How can a binder grip a surface where a few nonpolar side chains lie among many charged ones, most of them acidic? That is the problem posed by this site on a DUF302 domain-containing protein from Alphaproteobacteria.

The target: MRTAHDIHELIARALHEKELQRQREARLLAEEVEARRVFLQAARAVFTHVIMPEMERFGGILHQARMRPTVSDTGAFYLPGSSDASLVAKFALPLLRDTVSLPLSVSFEAVFPVGMAIYYGDAEAAHAGDKAAIEEVPLEDVTRDLVEDHLVRVLENHLHEL

The starting design, a helical minibinder of 81 residues: MTAAELYLKLFAELYREYKRAGVRTEEEFQARMEIDRRIFYREFYEFKRENPEVTQAQIDAYWEIFEREMRQGFERAAARR

Folding the sequences together gives this model.
Amino acid sequence: MRTAHDIHELIARALHEKELQRQREARLLAEEVEARRVFLQAARAVFTHVIMPEMERFGGILHQARMRPTVSDTGAFYLPGSSDASLVAKFALPLLRDTVSLPLSVSFEAVFPVGMAIYYGDAEAAHAGDKAAIEEVPLEDVTRDLVEDHLVRVLENHLHEL
Amino acid sequence: MTAAELYLKLFAELYREYKRAGVRTEEEFQARMEIDRRIFYREFYEFKRENPEVTQAQIDAYWEIFEREMRQGFERAAARR
Repeated sequence: MRTAHDIHELIARALHEKELQRQREARLLAEEVEARRVFLQAARAVFTHVIMPEMERFGGILHQARMRPTVSDTGAFYLPGSSDASLVAKFALPLLRDTVSLPLSVSFEAVFPVGMAIYYGDAEAAHAGDKAAIEEVPLEDVTRDLVEDHLVRVLENHLHEL
Repeated sequence: MTAAELYLKLFAELYREYKRAGVRTEEEFQARMEIDRRIFYREFYEFKRENPEVTQAQIDAYWEIFEREMRQGFERAAARR
């Protein structure tokens, strides 16, 4: 037969274990928040200093050639302190025919904690998140050459559809 | 360098090796996680020696987050097959 003392100790132990679990869960959340903050800061720098300058440069060249490139983005990476997790930049060339089958856009999306996810789509694709990433690379591996390689692929697809 | 920065650096390095290994099965995934765990804790214990404010609980939290993210990636890849 259990005594009242034995039952009290059972309850106290269970409550202590619940509190330890709550403390562990709070620590997990706190460390994840900090890691996300550091990641977003690094991702914003990659968009601002690598991806966007290359898209603008490449797009300018194609614009001079009358090809009508578009560069679009969320803009969130230019606003320090924003908590918006949706950091996406997209480069596209226009659809020339109703029946083209090759992707005419490429998007770069920051995905915590992996890095940059790269997606191909048509010029009218609404969200990169609706498509499987073709390639995922750490933020440190996103170079201007890497970005250019993907923009060239979009150009090649466009030229093939001429 | 902060603990969060070390976590992200380790994630990038270990994820790169994970992709190179071509992990496809649960057995391969578990084997990879055992290798990663050893490396992860070695690096964090070395970091802790130079940064005494870093606690064991923090290191364990980062490992749990790492393993969760790797598991999610593994399951997404499996779903695409």

All structures and binding outcomes here are computer predictions, not measurements. Each mutant adds substitutions to the template, meaning the best binder so far.

Binder L8, in helix 1, rests against target V38 and F39, while R68, in helix 3, forms a salt bridge with target E32. Does L8N/R68L raise, lower or preserve binding?

It lowers predicted binding sharply, leaving no reliable pose. Losing either the nonpolar contact or the charge pair could be responsible.

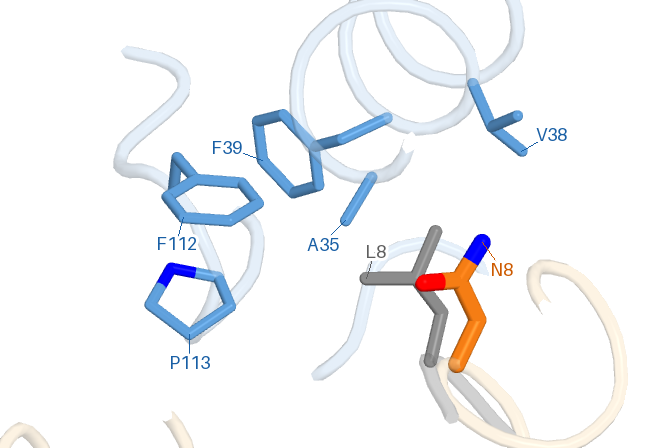
L8N overlaid on the template's pose near target V38, F39 and P113, with the old side chain gray, the new one orange and target residues blue. In every panel, a dashed line is a polar contact in that particular model; the discussion ignores those that don't recur across predictions.

Binder A4 touches target E34 and V38, A61 touches target L28 and E31, and loop residue G22 has no steady partner. Would A4P/G22D/A61D bind any differently?

Yes, more weakly, the model predicts. P4 keeps alanine's contacts and D61 pairs with target R27, which binder A57 stops touching. These contacts do not explain the decline.

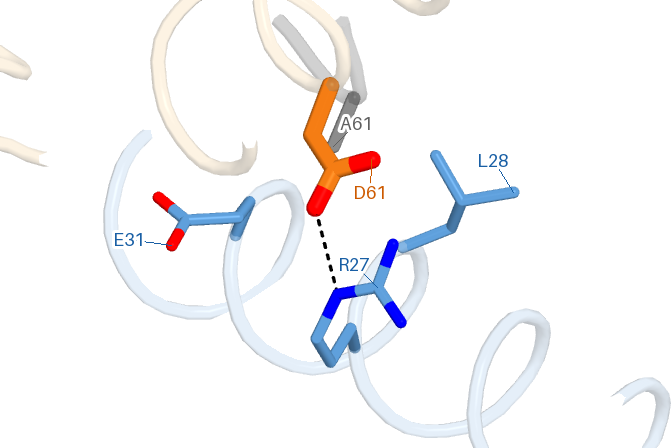
A61D beside target R27, L28 and E31.

A4P/A61D/A77R changes the same two alanines plus binder A77, which has no lasting target contact. Is it at least as good as the template?

Yes, it is predicted to surpass it and becomes the template. D61 again pairs with target R27, P4 adds target A35, and R77 grazes target E136. Comparison with the previous mutant suggests that adding R77, omitting D22, or both help, perhaps by making the binder less negative toward an acidic surface.

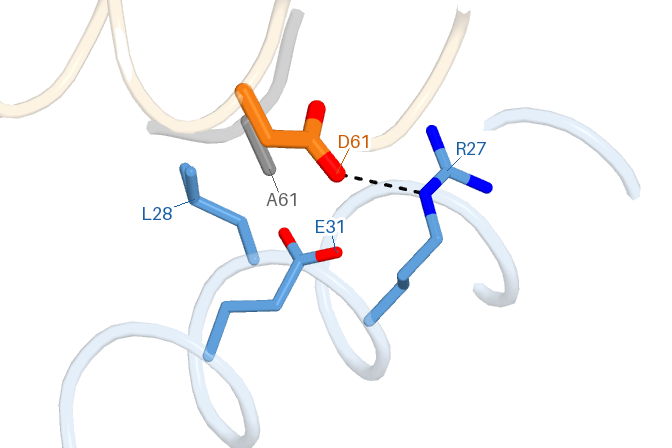
A61D with target R27, L28 and E31.

Binder R16, in helix 1, forms salt bridges with target E140 and D141, while A57 grazes target R27. Does R16M/A57E bring stronger binding?

No, computed binding weakens greatly, and no dependable pose emerges. Methionine cannot replace arginine's charge, a plausible cause, although both substitutions came together.

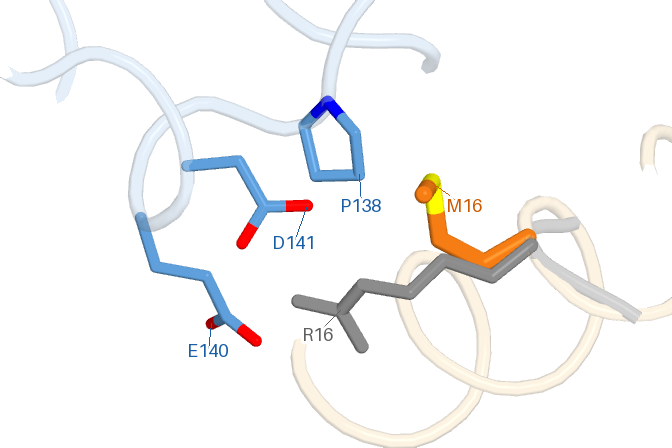
R16M overlaid on the template's pose near target P138, E140 and D141.

Binder L8 meets target V38 and F39, A12 meets target P138, and D61 pairs with target R27. Could L8I/A12G/D61E boost binding?

No, it is expected to reduce binding severely, and the binder's placement becomes uncertain. Isoleucine branches differently, glycine removes a methyl group and loosens helices, and glutamate lengthens the acid's reach. Any of these might spoil the fit.

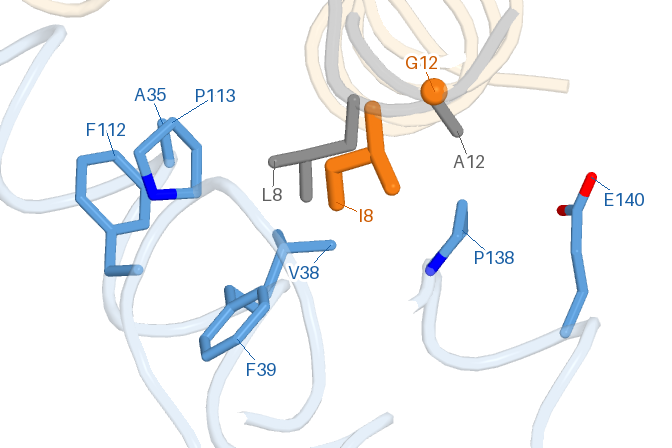
L8I and A12G overlaid on the template's pose near target V38, F39, P113 and P138.

Neither binder V54, in a loop, nor Q72, in helix 3, steadily touches the target. Does V54L/Q72R raise, lower or preserve binding?

It raises predicted binding, and both substitutions join the template. Neither new residue makes a steady contact, so the interface offers no direct explanation.

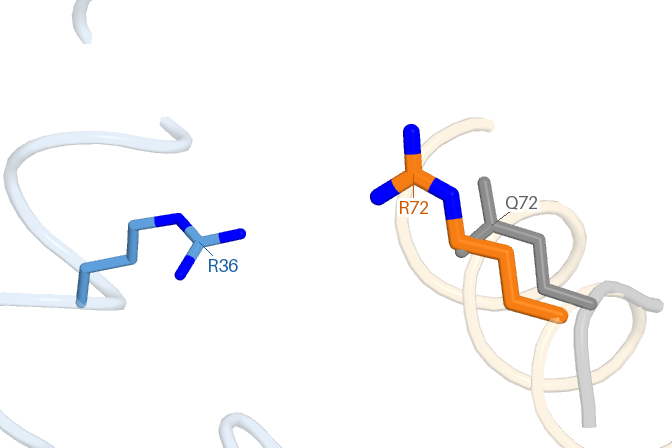
Q72R shown with target R36.

Binder P4 lies against target E34, A35 and V38, while R76 brushes target V111, V114 and E136. Would P4A/R76K change binding?

Yes, modelled binding is much weaker. A4 misses target V38, K76 has no regular partner, and binder R16 loses its contact with target P138. Proline's ring or arginine's reach may matter, but this pair cannot separate them.

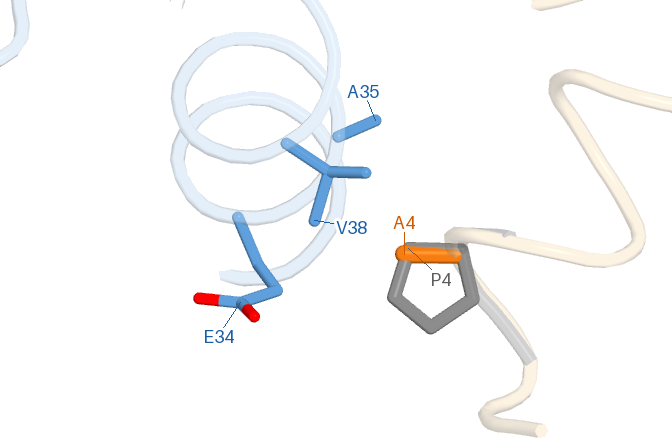
P4A beside target E34, A35 and V38.

Binder R16 pairs with target E140 and D141, D61 with target R27, and R77 now with target E136. Does R16A/D61A/R77A at least match the template?

No, it falls far short in the prediction, with no trustworthy pose. Alanine can form none of these salt bridges, suggesting that at least one helps hold the binder in place.

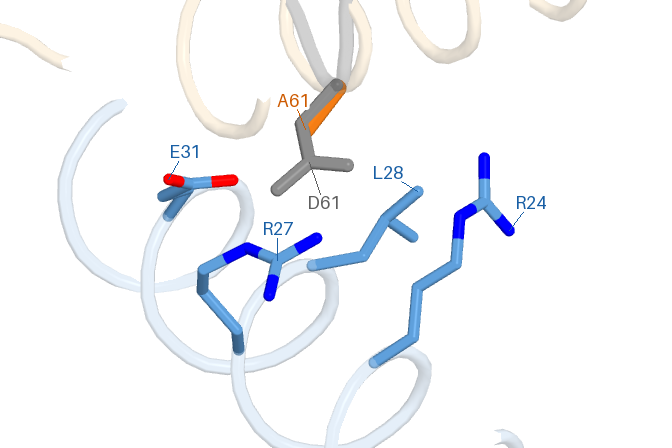
D61A overlaid on the template's pose near target R24, R27, L28 and E31.

Binder Y45, in helix 2, has no steady target contact, and A57 only skims target R27. Does Y45R/A57E strengthen binding?

No, predicted binding roughly matches the template, which is retained. R45 finds no partner and E57 still only skims target R27. Since E57 is tolerated here, R16M looks the likelier culprit in R16M/A57E.

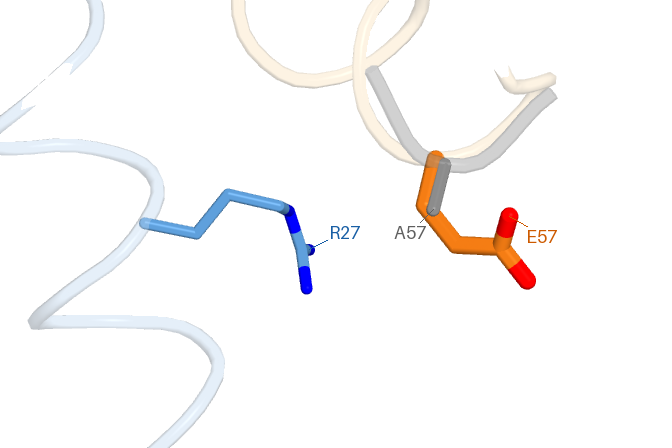
A57E beside target R27.

Binder A57 sits at the edge of target R27, and G73, in helix 3, lacks a steady partner. Could A57E/G73A boost binding?

Yes, a boost is predicted, and this mutant becomes the template. E57 settles against target R27 and A73 brushes target V114 and E136. Binder K19 gains a salt bridge with target E135, while binder Y15 and R77 lose their polar bonds to target E136. Alanine may steady the helix and glutamate may suit the nearby arginine, though neither is tested alone.

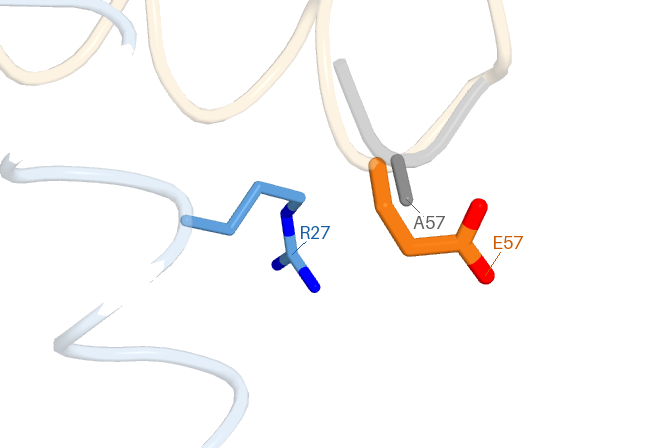
A57E shown with target R27.

Binder L8 nestles among target V38, F39 and P113, and Q58 touches target E31. Does L8F/Q58H raise, lower or preserve binding?

It lowers computed binding greatly. The binder adopts a different pose, with F8 against target L29, E32, V33, R36 and G81, and H58 by target R22 and E25. Mutants carrying asparagine, isoleucine and phenylalanine at binder position 8 all fare badly, hinting that leucine's shape matters, though each has other substitutions.

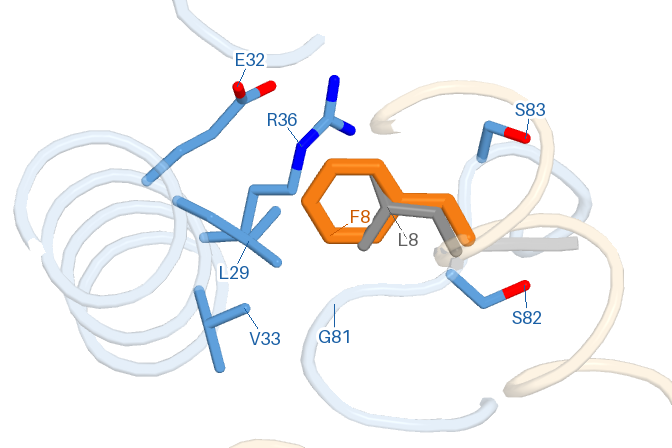
L8F, with the old binder overlaid on the new pose, near target L29, E32, V33 and R36.

Binder P4 contacts target E34, A35 and V38, while R16 engages target P138, E140 and D141. Would P4I/R16S bind differently?

Yes, far more weakly in the model. I4 keeps proline's partners, whereas S16 holds none of arginine's. That points toward the short, uncharged serine as the problem.

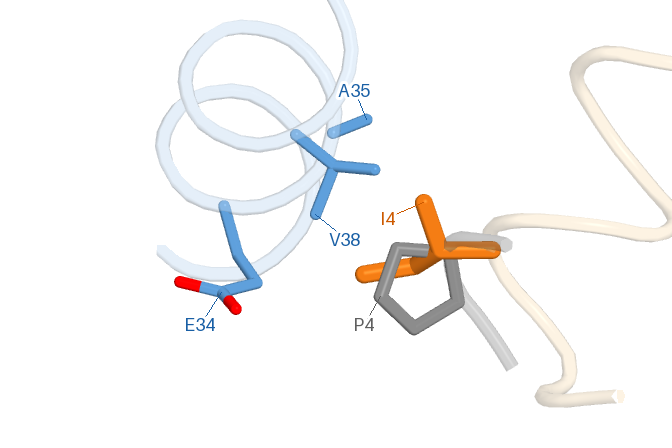
P4I beside target E34, A35 and V38.

Binder E64 grazes target L28, and E69 lies on target F112 and P113, near the like charge of target E32. Is E64W/E69M at least the template's equal?

No, it is predicted to fall far short, without a well-defined pose. Removing an apparent repulsion is no guarantee of improvement, and the contacts leave the cause open.

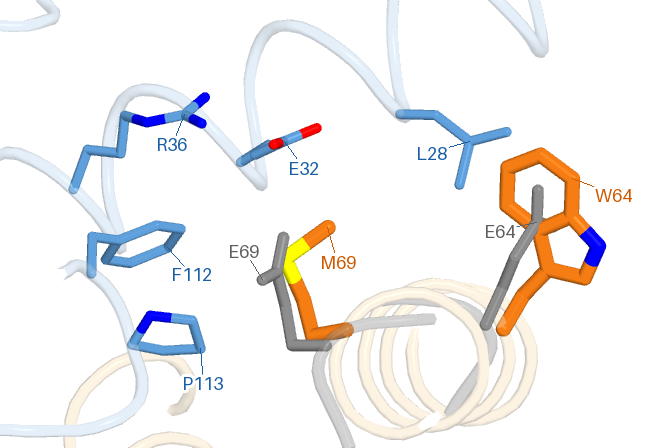
E69M and E64W overlaid on the template's pose near target L28, E32, F112 and P113.

Binder R16 bridges to target E140 and D141, and E57 leans on target R27. Does R16M/E57A bring stronger binding?

No, predicted binding weakens greatly. M16 still touches target P138 but forms no salt bridges, and A57 scarcely reaches target R27. Nonpolar contact alone seems a poor replacement for arginine, although losing E57 may contribute.

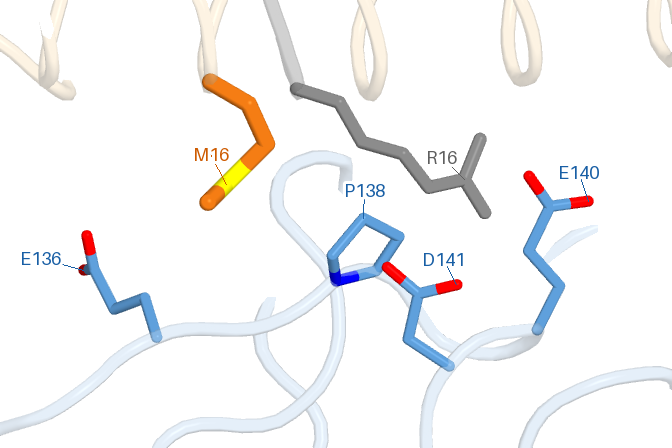
R16M beside target E136, P138, E140 and D141.

Binder R16 pairs with target E140 and D141, Y62 rests on target E31, and E69 on target F112 and P113. Could R16A/Y62Q/E69D boost binding?

No, a large reduction is expected. The pose shifts: A16 loses contact, Q62 only brushes target E31, and D69 misses target F112 while staying near the negative charge of target E32. The smaller side chains probably cannot span the same gaps.

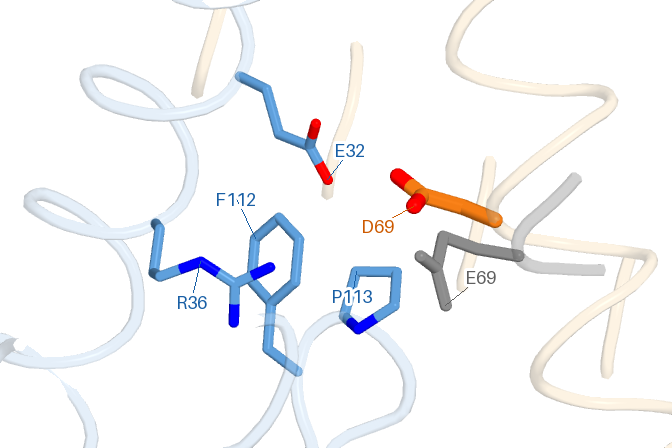
E69D beside target E32, R36, F112 and P113.

Binder R16 engages target P138, E140 and D141, while R80 touches target I134 and pairs with target E136. Does R16Y/R80M raise, lower or preserve binding?

It lowers predicted binding. Y16 lies along target E136, V137 and P138 and hydrogen-bonds to the backbone of target V114 and V137, while M80 just reaches target A132. Tyrosine's new bonds may partly offset the lost salt bridges, since this decline is milder than with other R16 replacements.

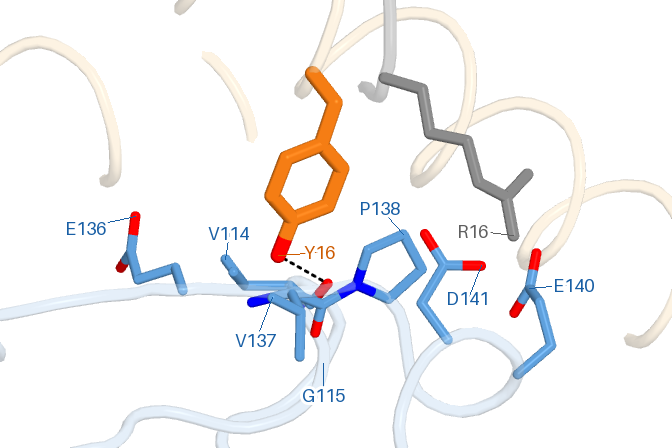
R16Y among target V114, V137, P138, E140 and D141.

The best design carries A4P/V54L/A57E/A61D/Q72R/G73A/A77R and is predicted to bind far better than the start, with a confidently modelled interface.

Its sequence: MTAPELYLKLFAELYREYKRAGVRTEEEFQARMEIDRRIFYREFYEFKRENPELTQEQIDDYWEIFEREMRRAFERRAARR

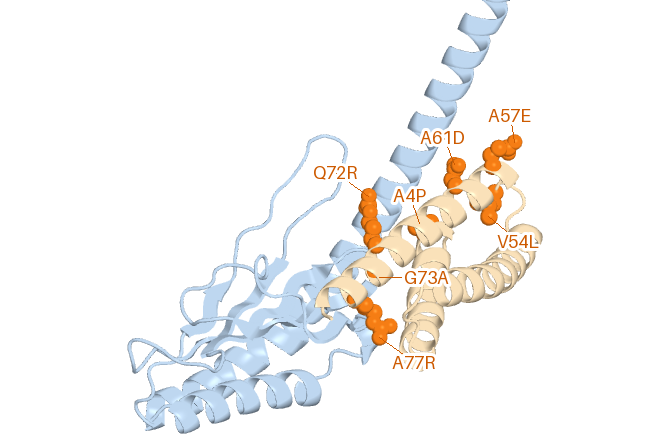
The final complex, with the target pale blue, the binder pale orange and side chains that differ from the start as orange spheres.

What does this target want from a binder?

The predictions favor a helix 1 that combines nonpolar fit with positive charge. Binder P4 and L8 cover the patch around target V38, aromatic Y7, F11 and Y15 cover target P113 and V114, and small A12 meets target P138. Arginine at binder position 16, facing target E140 and D141, has the most consistent support, although it is never changed alone.

In helix 3, they favor complementary charges: acidic E57 and D61 near target R27, R68 against target E32, and R76 and R80 against target E136. They argue against neutralizing binder R16, reshaping L8 or shortening several contact residues at once. Because every mutant combines substitutions, these preferences remain inferences.